Q: The target is a bacterial toxin, or possibly one domain of it: MEYFDWNEIKNSKLKREREIGFEQAVEAITSDNLIKVEKNPSKKYPNQHIYIININNYCYLVPFVKDDNKVFLKTIIPSRKATKKYIKNL

The starting binder is a nanobody: EVQLVESGGGVVQPGRSLRLSCAASGFTFSLAYMHWVRQAPGKGLEWIGNILSEDLISYNPSLKSLVTISRDDSTNTLYLQMNSLRAEDTAIYYCARGGVLFGSGVVTREYFRSWGKGTLVTVSS

The predicted pose of the binder on its target:
Amino acid sequence: MEYFDWNEIKNSKLKREREIGFEQAVEAITSDNLIKVEKNPSKKYPNQHIYIININNYCYLVPFVKDDNKVFLKTIIPSRKATKKYIKNL
Amino acid sequence: EVQLVESGGGVVQPGRSLRLSCAASGFTFSLAYMHWVRQAPGKGLEWIGNILSEDLISYNPSLKSLVTISRDDSTNTLYLQMNSLRAEDTAIYYCARGGVLFGSGVVTREYFRSWGKGTLVTVSS
Repeated sequence: MEYFDWNEIKNSKLKREREIGFEQAVEAITSDNLIKVEKNPSKKYPNQHIYIININNYCYLVPFVKDDNKVFLKTIIPSRKATKKYIKNL
Repeated sequence: EVQLVESGGGVVQPGRSLRLSCAASGFTFSLAYMHWVRQAPGKGLEWIGNILSEDLISYNPSLKSLVTISRDDSTNTLYLQMNSLRAEDTAIYYCARGGVLFGSGVVTREYFRSWGKGTLVTVSS
């Protein structure tokens, strides 16, 4: 069985600071709001992938690690670069 | 409109293999998590596995040795290869789009955004 998981202290902090938590990220990942999935090119994080998602016409990067059936979401990063690349100006 | 159409079901003898197909339309197939789910007679839904990409495939641990999930994004088709079929593999097999699965709990139809109508596989001597 596959499942999404995360650090709950991190989720609470994200909700306070950005009003976006991992639950909203999962909704986007599993819907038409998933823009892309990339392998992280950084040597610092060689086993990590990144979801690129659209929430409210803004793009977020969600780094994650997959171990067997567990997809662990690390954080949610707003990205102006990805927004300019994938979202047309409104 | 989203459409998911399973095919390839039928009656097969125990020990044989079978490949099911799911033709998809009405959404960007290459960016969707796609799932296989089955329902045996008188039982609940059982998740078989999912795929987002060739690097991101997950299986139900109890079925992992018996099944292979693949996709062809050029033809918008999802596949389930099943090997060494047993009588307990008799079920309606569904493909499903998207959705969230938590823990080892019961799978319900509400977890998925779209469902096919299913294809019946009967494993009988």

How does it sit?

A: Every structure and outcome here is a model's prediction, not a laboratory measurement. Numbering is sequential along each chain.

In CDR1, L31 rests on target I35, while Y33 touches target I29 and hydrogen-bonds to target Y51. CDR2 lays L52 and L56 against the toxin and hydrogen-bonds to target E2, K66 and N69. Framework W47 covers target M1 and E2. In CDR3, R97 forms a salt bridge with target D32, and F102 meets target W6.

Q: What does S58Y do in CDR2?

A: It is expected to hurt. The serine hydrogen-bonds to target E2 and K66, and with tyrosine the binder cannot be placed reliably. The ring may be too large for this polar site.

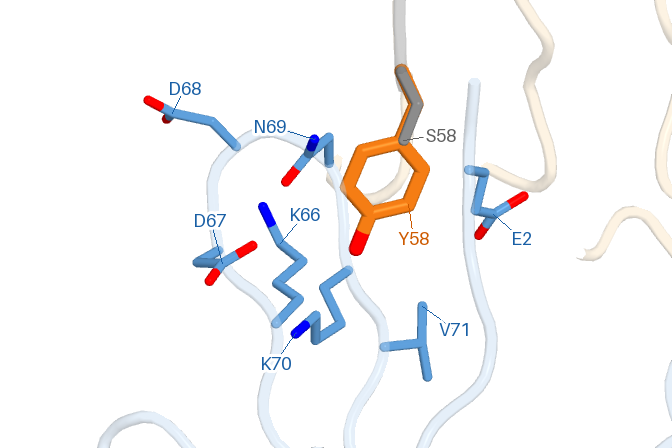
S58Y near target E2, K66 and N69, with the old side chain gray, the new one orange and target residues blue. These views use one predicted model apiece and draw its polar contacts as dashes; a bond that most other predictions lack is treated as absent in the text.

Q: And V100W, in CDR3?

A: Computed binding goes up. Valine only grazes target V26 and T30, whereas the larger tryptophan reaches target F4, probably burying more nonpolar surface. Binder R113 also gains contacts with target E27 and T30. This variant becomes the parent sequence, the running best on which changes are made.

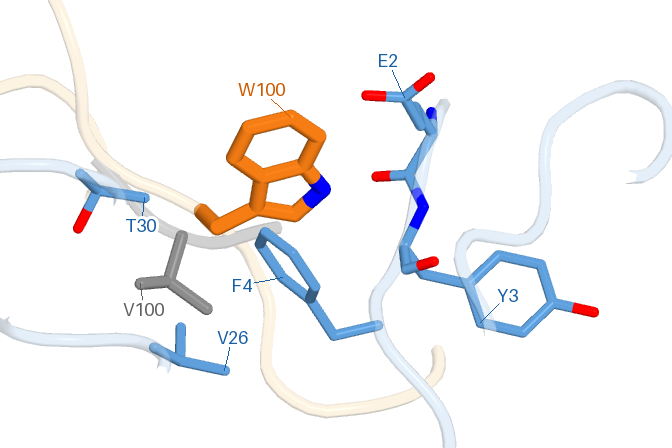
V100W with target F4, V26 and T30.

Q: What about L31N in CDR1?

A: Predicted affinity is about the same. Asparagine still touches target I35 and adds a hydrogen bond to its backbone, but losses elsewhere, including binder R113's salt bridge to target E27, may offset that. The parent sequence keeps leucine.

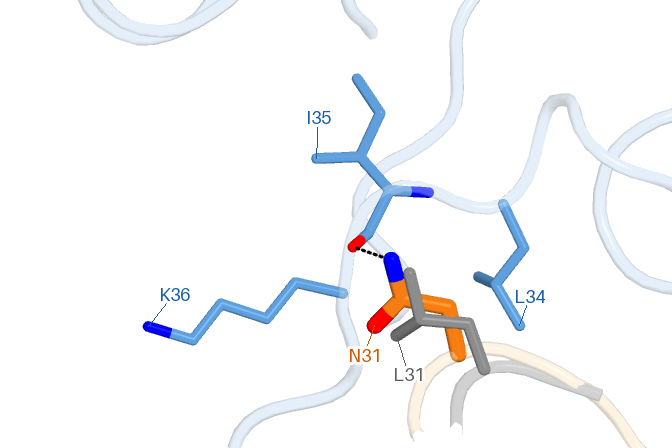
L31N beside target L34, I35 and K36.

Q: How does R97W/G99V in CDR3 fare?

A: It scores below the parent sequence. Tryptophan lies against target S31 and D32, and valine against target T30, but the salt bridge to D32 is gone and binder R113 loses its packing against T30. Trading a charge pair for bulk may be the cost, though neither change is tested alone.

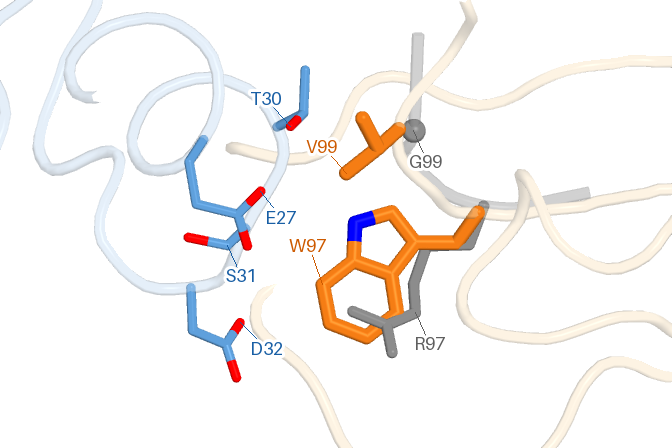
R97W/G99V with target T30, S31 and D32.

Q: And W100R/R113L, in the same loop?

A: This is a predicted loss. Arginine at 100 gives up the contact with target F4. Leucine at 113 cannot reproduce the salt bridge to target E27 or the hydrogen bonds to E27 and T30, and only skims the surface. Either change could be responsible.

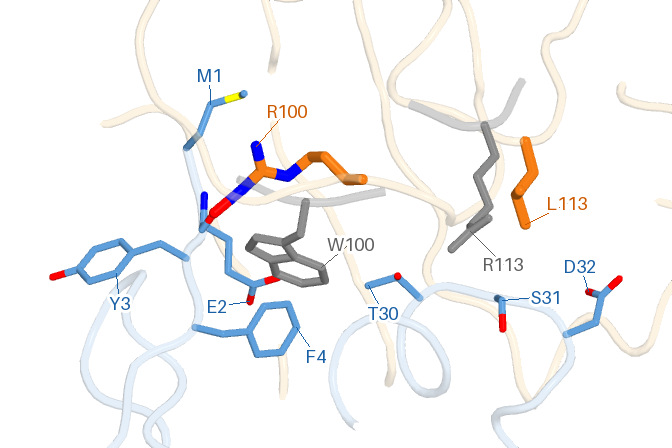
W100R/R113L with target F4, T30, S31 and D32.

Q: What happens with two tyrosines, L31Y/G99Y?

A: Computed binding drops sharply. In the parent sequence, L31 rests on target I35 and G99 just brushes target T30. The variant has no dependable placement, so its contacts cannot be read. Crowding at 99 is plausible, but the change at 31 may also contribute.

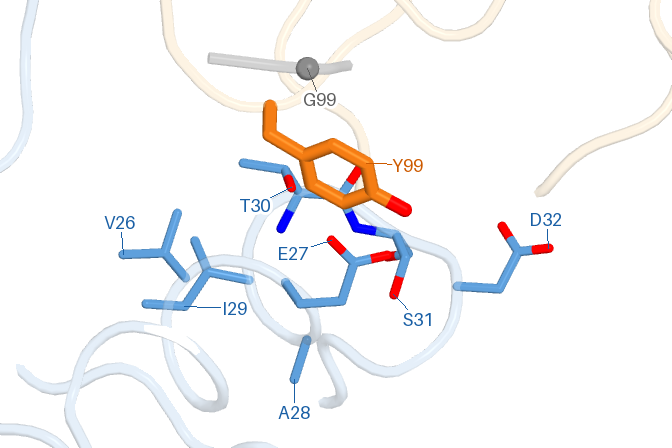
G99Y near target I29, T30 and S31, with the variant laid onto the earlier design's pose.

Q: What about V107H/R113N in CDR3?

A: Predicted affinity is lower. Histidine loses valine's contact with target M1. Asparagine, shorter than arginine and uncharged, hardly reaches target T30 and makes no bond to target E27. Both variants that replace binder R113 lose ground, suggesting its reach and charge matter, although each carries a second change.

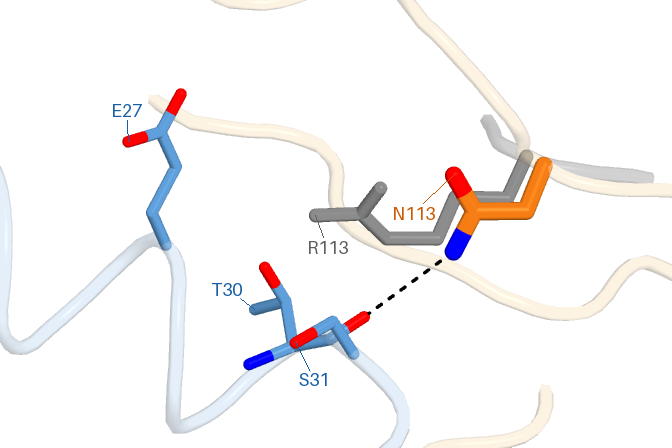
R113N with target E27, T30 and S31.

Q: And the neighbouring change F112V?

A: It brings a large predicted loss. Neither side chain holds a steady contact with the toxin here, so direct contacts do not explain it. Elsewhere, binder Y33 loses its packing against target I29 and Y51, and binder V107 leaves target M1. The phenylalanine may support the shape of the binding loops.

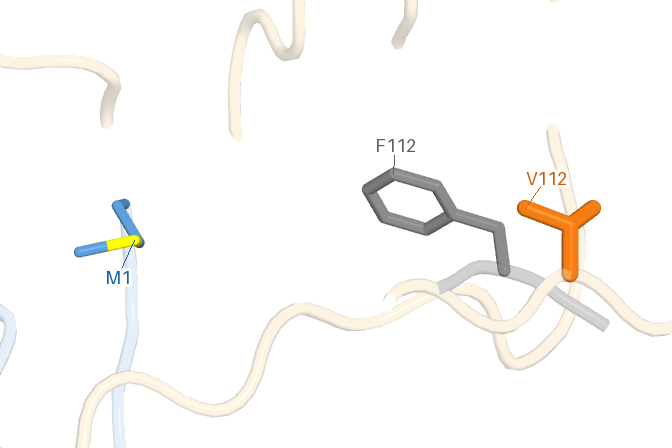
F112V near target M1.

Q: How does G103Y/F112M compare?

A: It scores below the parent sequence. Tyrosine settles against target Y3, which glycine scarcely touches, while methionine at 112 makes no lasting target contact. Losing the ring's internal support or glycine's flexibility in CDR3 might outweigh the added packing.

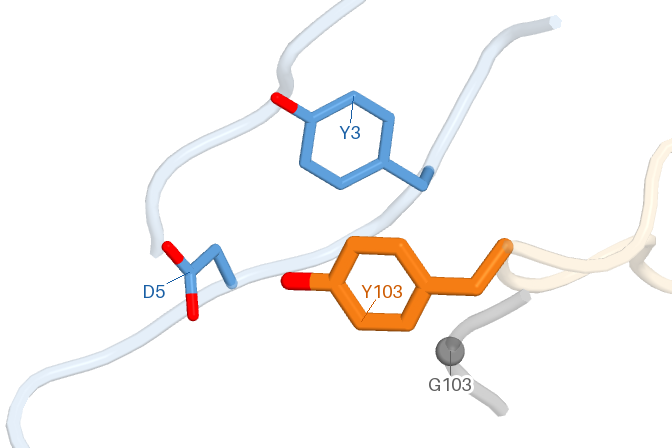
G103Y near target Y3 and D5, with the old binder laid onto the new pose.

Q: Back in CDR2, what does L52H do?

A: Computed binding goes down. Leucine touches target L34 and V37, and histidine keeps only V37. Binder Y33 also changes partners, losing target I29 and its hydrogen bond to target Y51. A polar ring seems poorly suited to this hydrophobic patch.

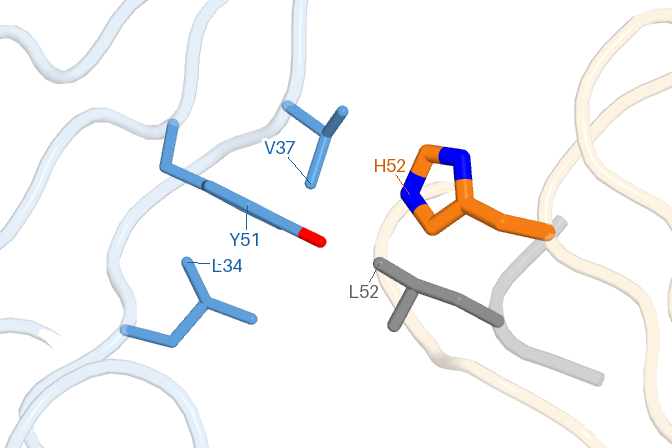
L52H with target L34, V37 and Y51.

Q: What about W100F/L101P in CDR3?

A: The pair is expected to hurt. Phenylalanine keeps target F4 and adds target E2, Y3 and T30, while proline touches target M1 as leucine does. These contacts do not account for the loss, though proline may restrict the loop unfavorably.

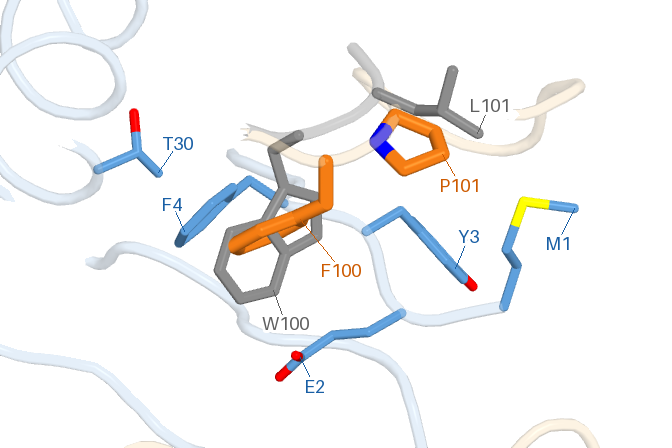
W100F/L101P with target M1, E2, Y3, F4 and T30.

Q: And L31M/L101T, spanning CDR1 and CDR3?

A: This is a predicted gain. Methionine keeps target I35 and extends to target K36. Threonine keeps target M1 and adds target Y3, and its backbone hydrogen-bonds to the backbone of target F4. Threonine suits extended conformations, which may help it pair with that strand, but the credit cannot be divided. Both changes join V100W in the parent sequence.

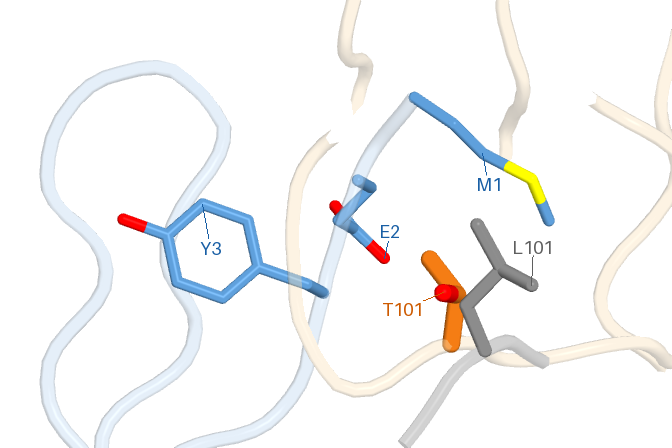
L101T with target M1, E2 and Y3.

Q: What does F102M do in CDR3?

A: Computed binding is essentially unchanged. Methionine leans on target W6 as phenylalanine does, so this contact does not appear to need an aromatic ring. The parent sequence keeps F102.

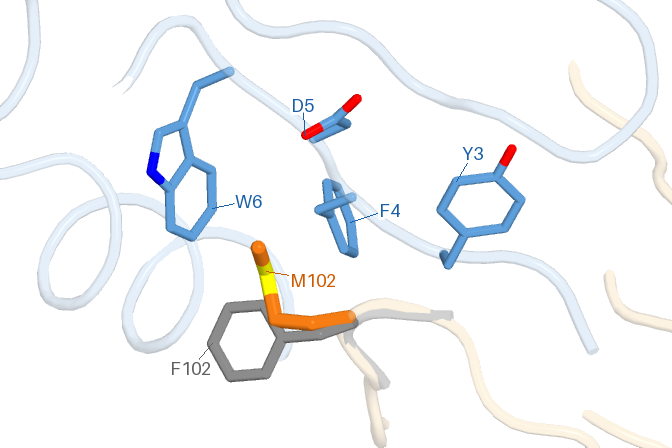
F102M with target F4, D5 and W6.

Q: How about M31N/F102R?

A: Predicted affinity is higher, and both changes enter the parent sequence. Arginine still lies against target W6 and adds salt bridges to target D5 and E8. Asparagine exchanges methionine's packing for hydrogen bonds to the backbone of target L34 and I35. Since the earlier L31N is neutral, charge pairing is a tempting explanation, but that comparison has a different background, and arginine is not isolated.

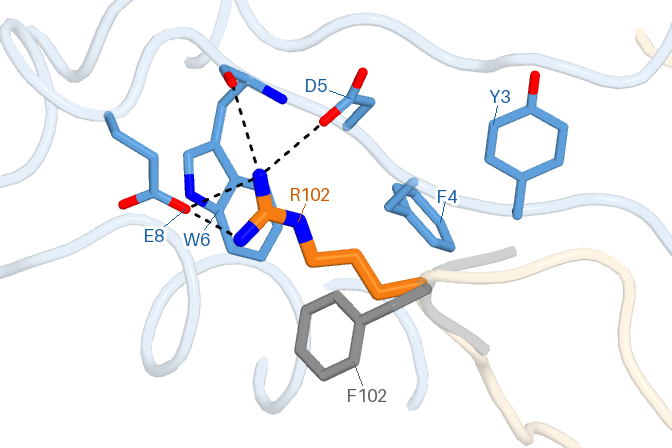
F102R with target D5, W6 and E8.

Q: What happens with G99A/W100Y?

A: It scores below the parent sequence. By now binder W100 contacts target F4, W6, V26 and T30 and hydrogen-bonds to target E27. Tyrosine retains only V26, and alanine makes just glancing contacts. The smaller ring probably fills the site less well, though alanine may share the cost.

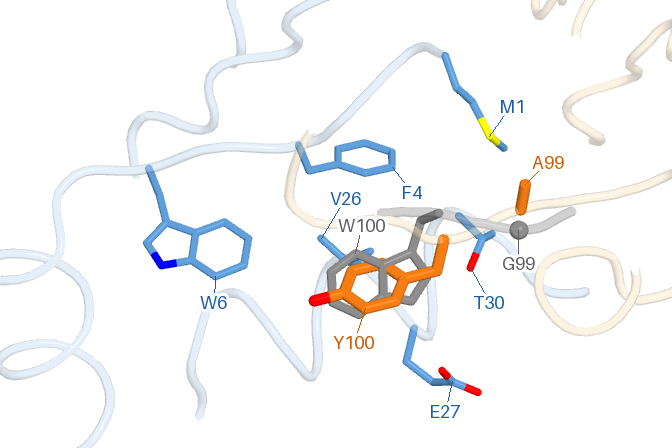
G99A/W100Y with target F4, W6, V26, E27 and T30.

Q: And A32S in CDR1?

A: Predicted affinity stays about level. Alanine has no steady partner on the toxin, and serine only grazes target D32, so the hydroxyl seems to add little. The change is not carried forward.

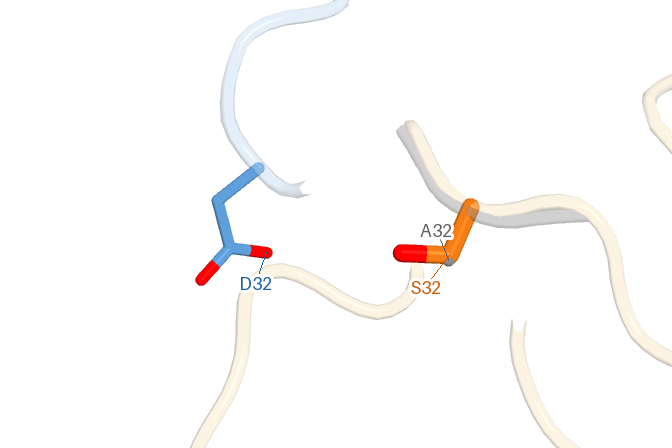
A32S near target D32.

Q: What about W100I/R102F?

A: Predicted affinity is far lower. Isoleucine reduces tryptophan's broad contact to a light touch on target T30. Phenylalanine loses the salt bridges to target D5 and E8 and meets target M1 instead of W6. Between them, binder T101 loses its backbone bond to target F4, suggesting that this whole stretch of CDR3 shifts.

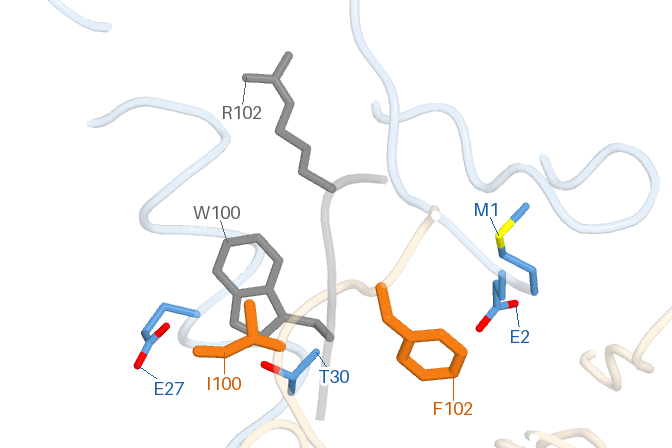
W100I/R102F near target M1, E2, E27 and T30, with the old binder laid onto the new pose.

Q: Which design comes out best overall?

A: The one carrying L31N/V100W/L101T/F102R. Its computed binding is far above the starting design's, and its interface is predicted with confidence.

Its sequence is: EVQLVESGGGVVQPGRSLRLSCAASGFTFSNAYMHWVRQAPGKGLEWIGNILSEDLISYNPSLKSLVTISRDDSTNTLYLQMNSLRAEDTAIYYCARGGWTRGSGVVTREYFRSWGKGTLVTVSS

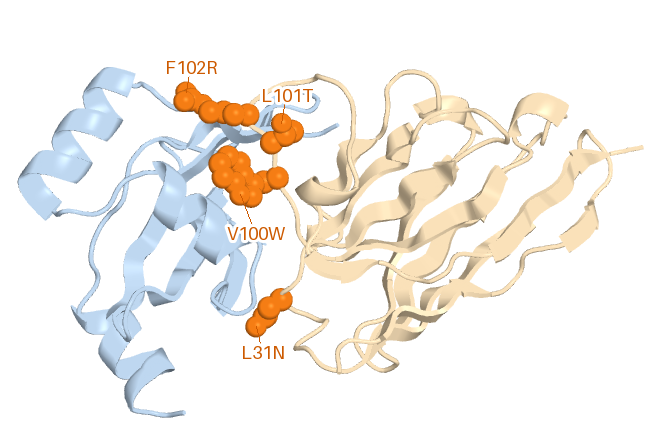
The final complex, with the target pale blue, the binder pale orange and side chains that differ from the start as orange spheres.

Q: What does this target want from a binder?

A: The predictions favor a CDR3 that combines broad packing with positive charge. That means tryptophan at 100 against target F4, W6, V26 and T30, threonine at 101 pairing with the backbone of target F4, and arginines at 102, facing target D5 and E8, and 113, facing target E27. Of the retained changes, only tryptophan shows a predicted gain on its own.

Elsewhere they favor leucine at binder 52 on the hydrophobic patch, a small hydrogen-bonding serine at 58, and phenylalanine at 112, probably as loop support. Binder Y33, never varied, contacts target F4, I29 and Y51. Binder position 31 is more tolerant, accepting leucine, methionine or asparagine.

The predictions argue against a bulky ring at binder 58, a polar ring at 52 and a small side chain at 112. On the evidence of paired changes, they also discourage enlarging binder G99 or replacing its R97, W100 or R113.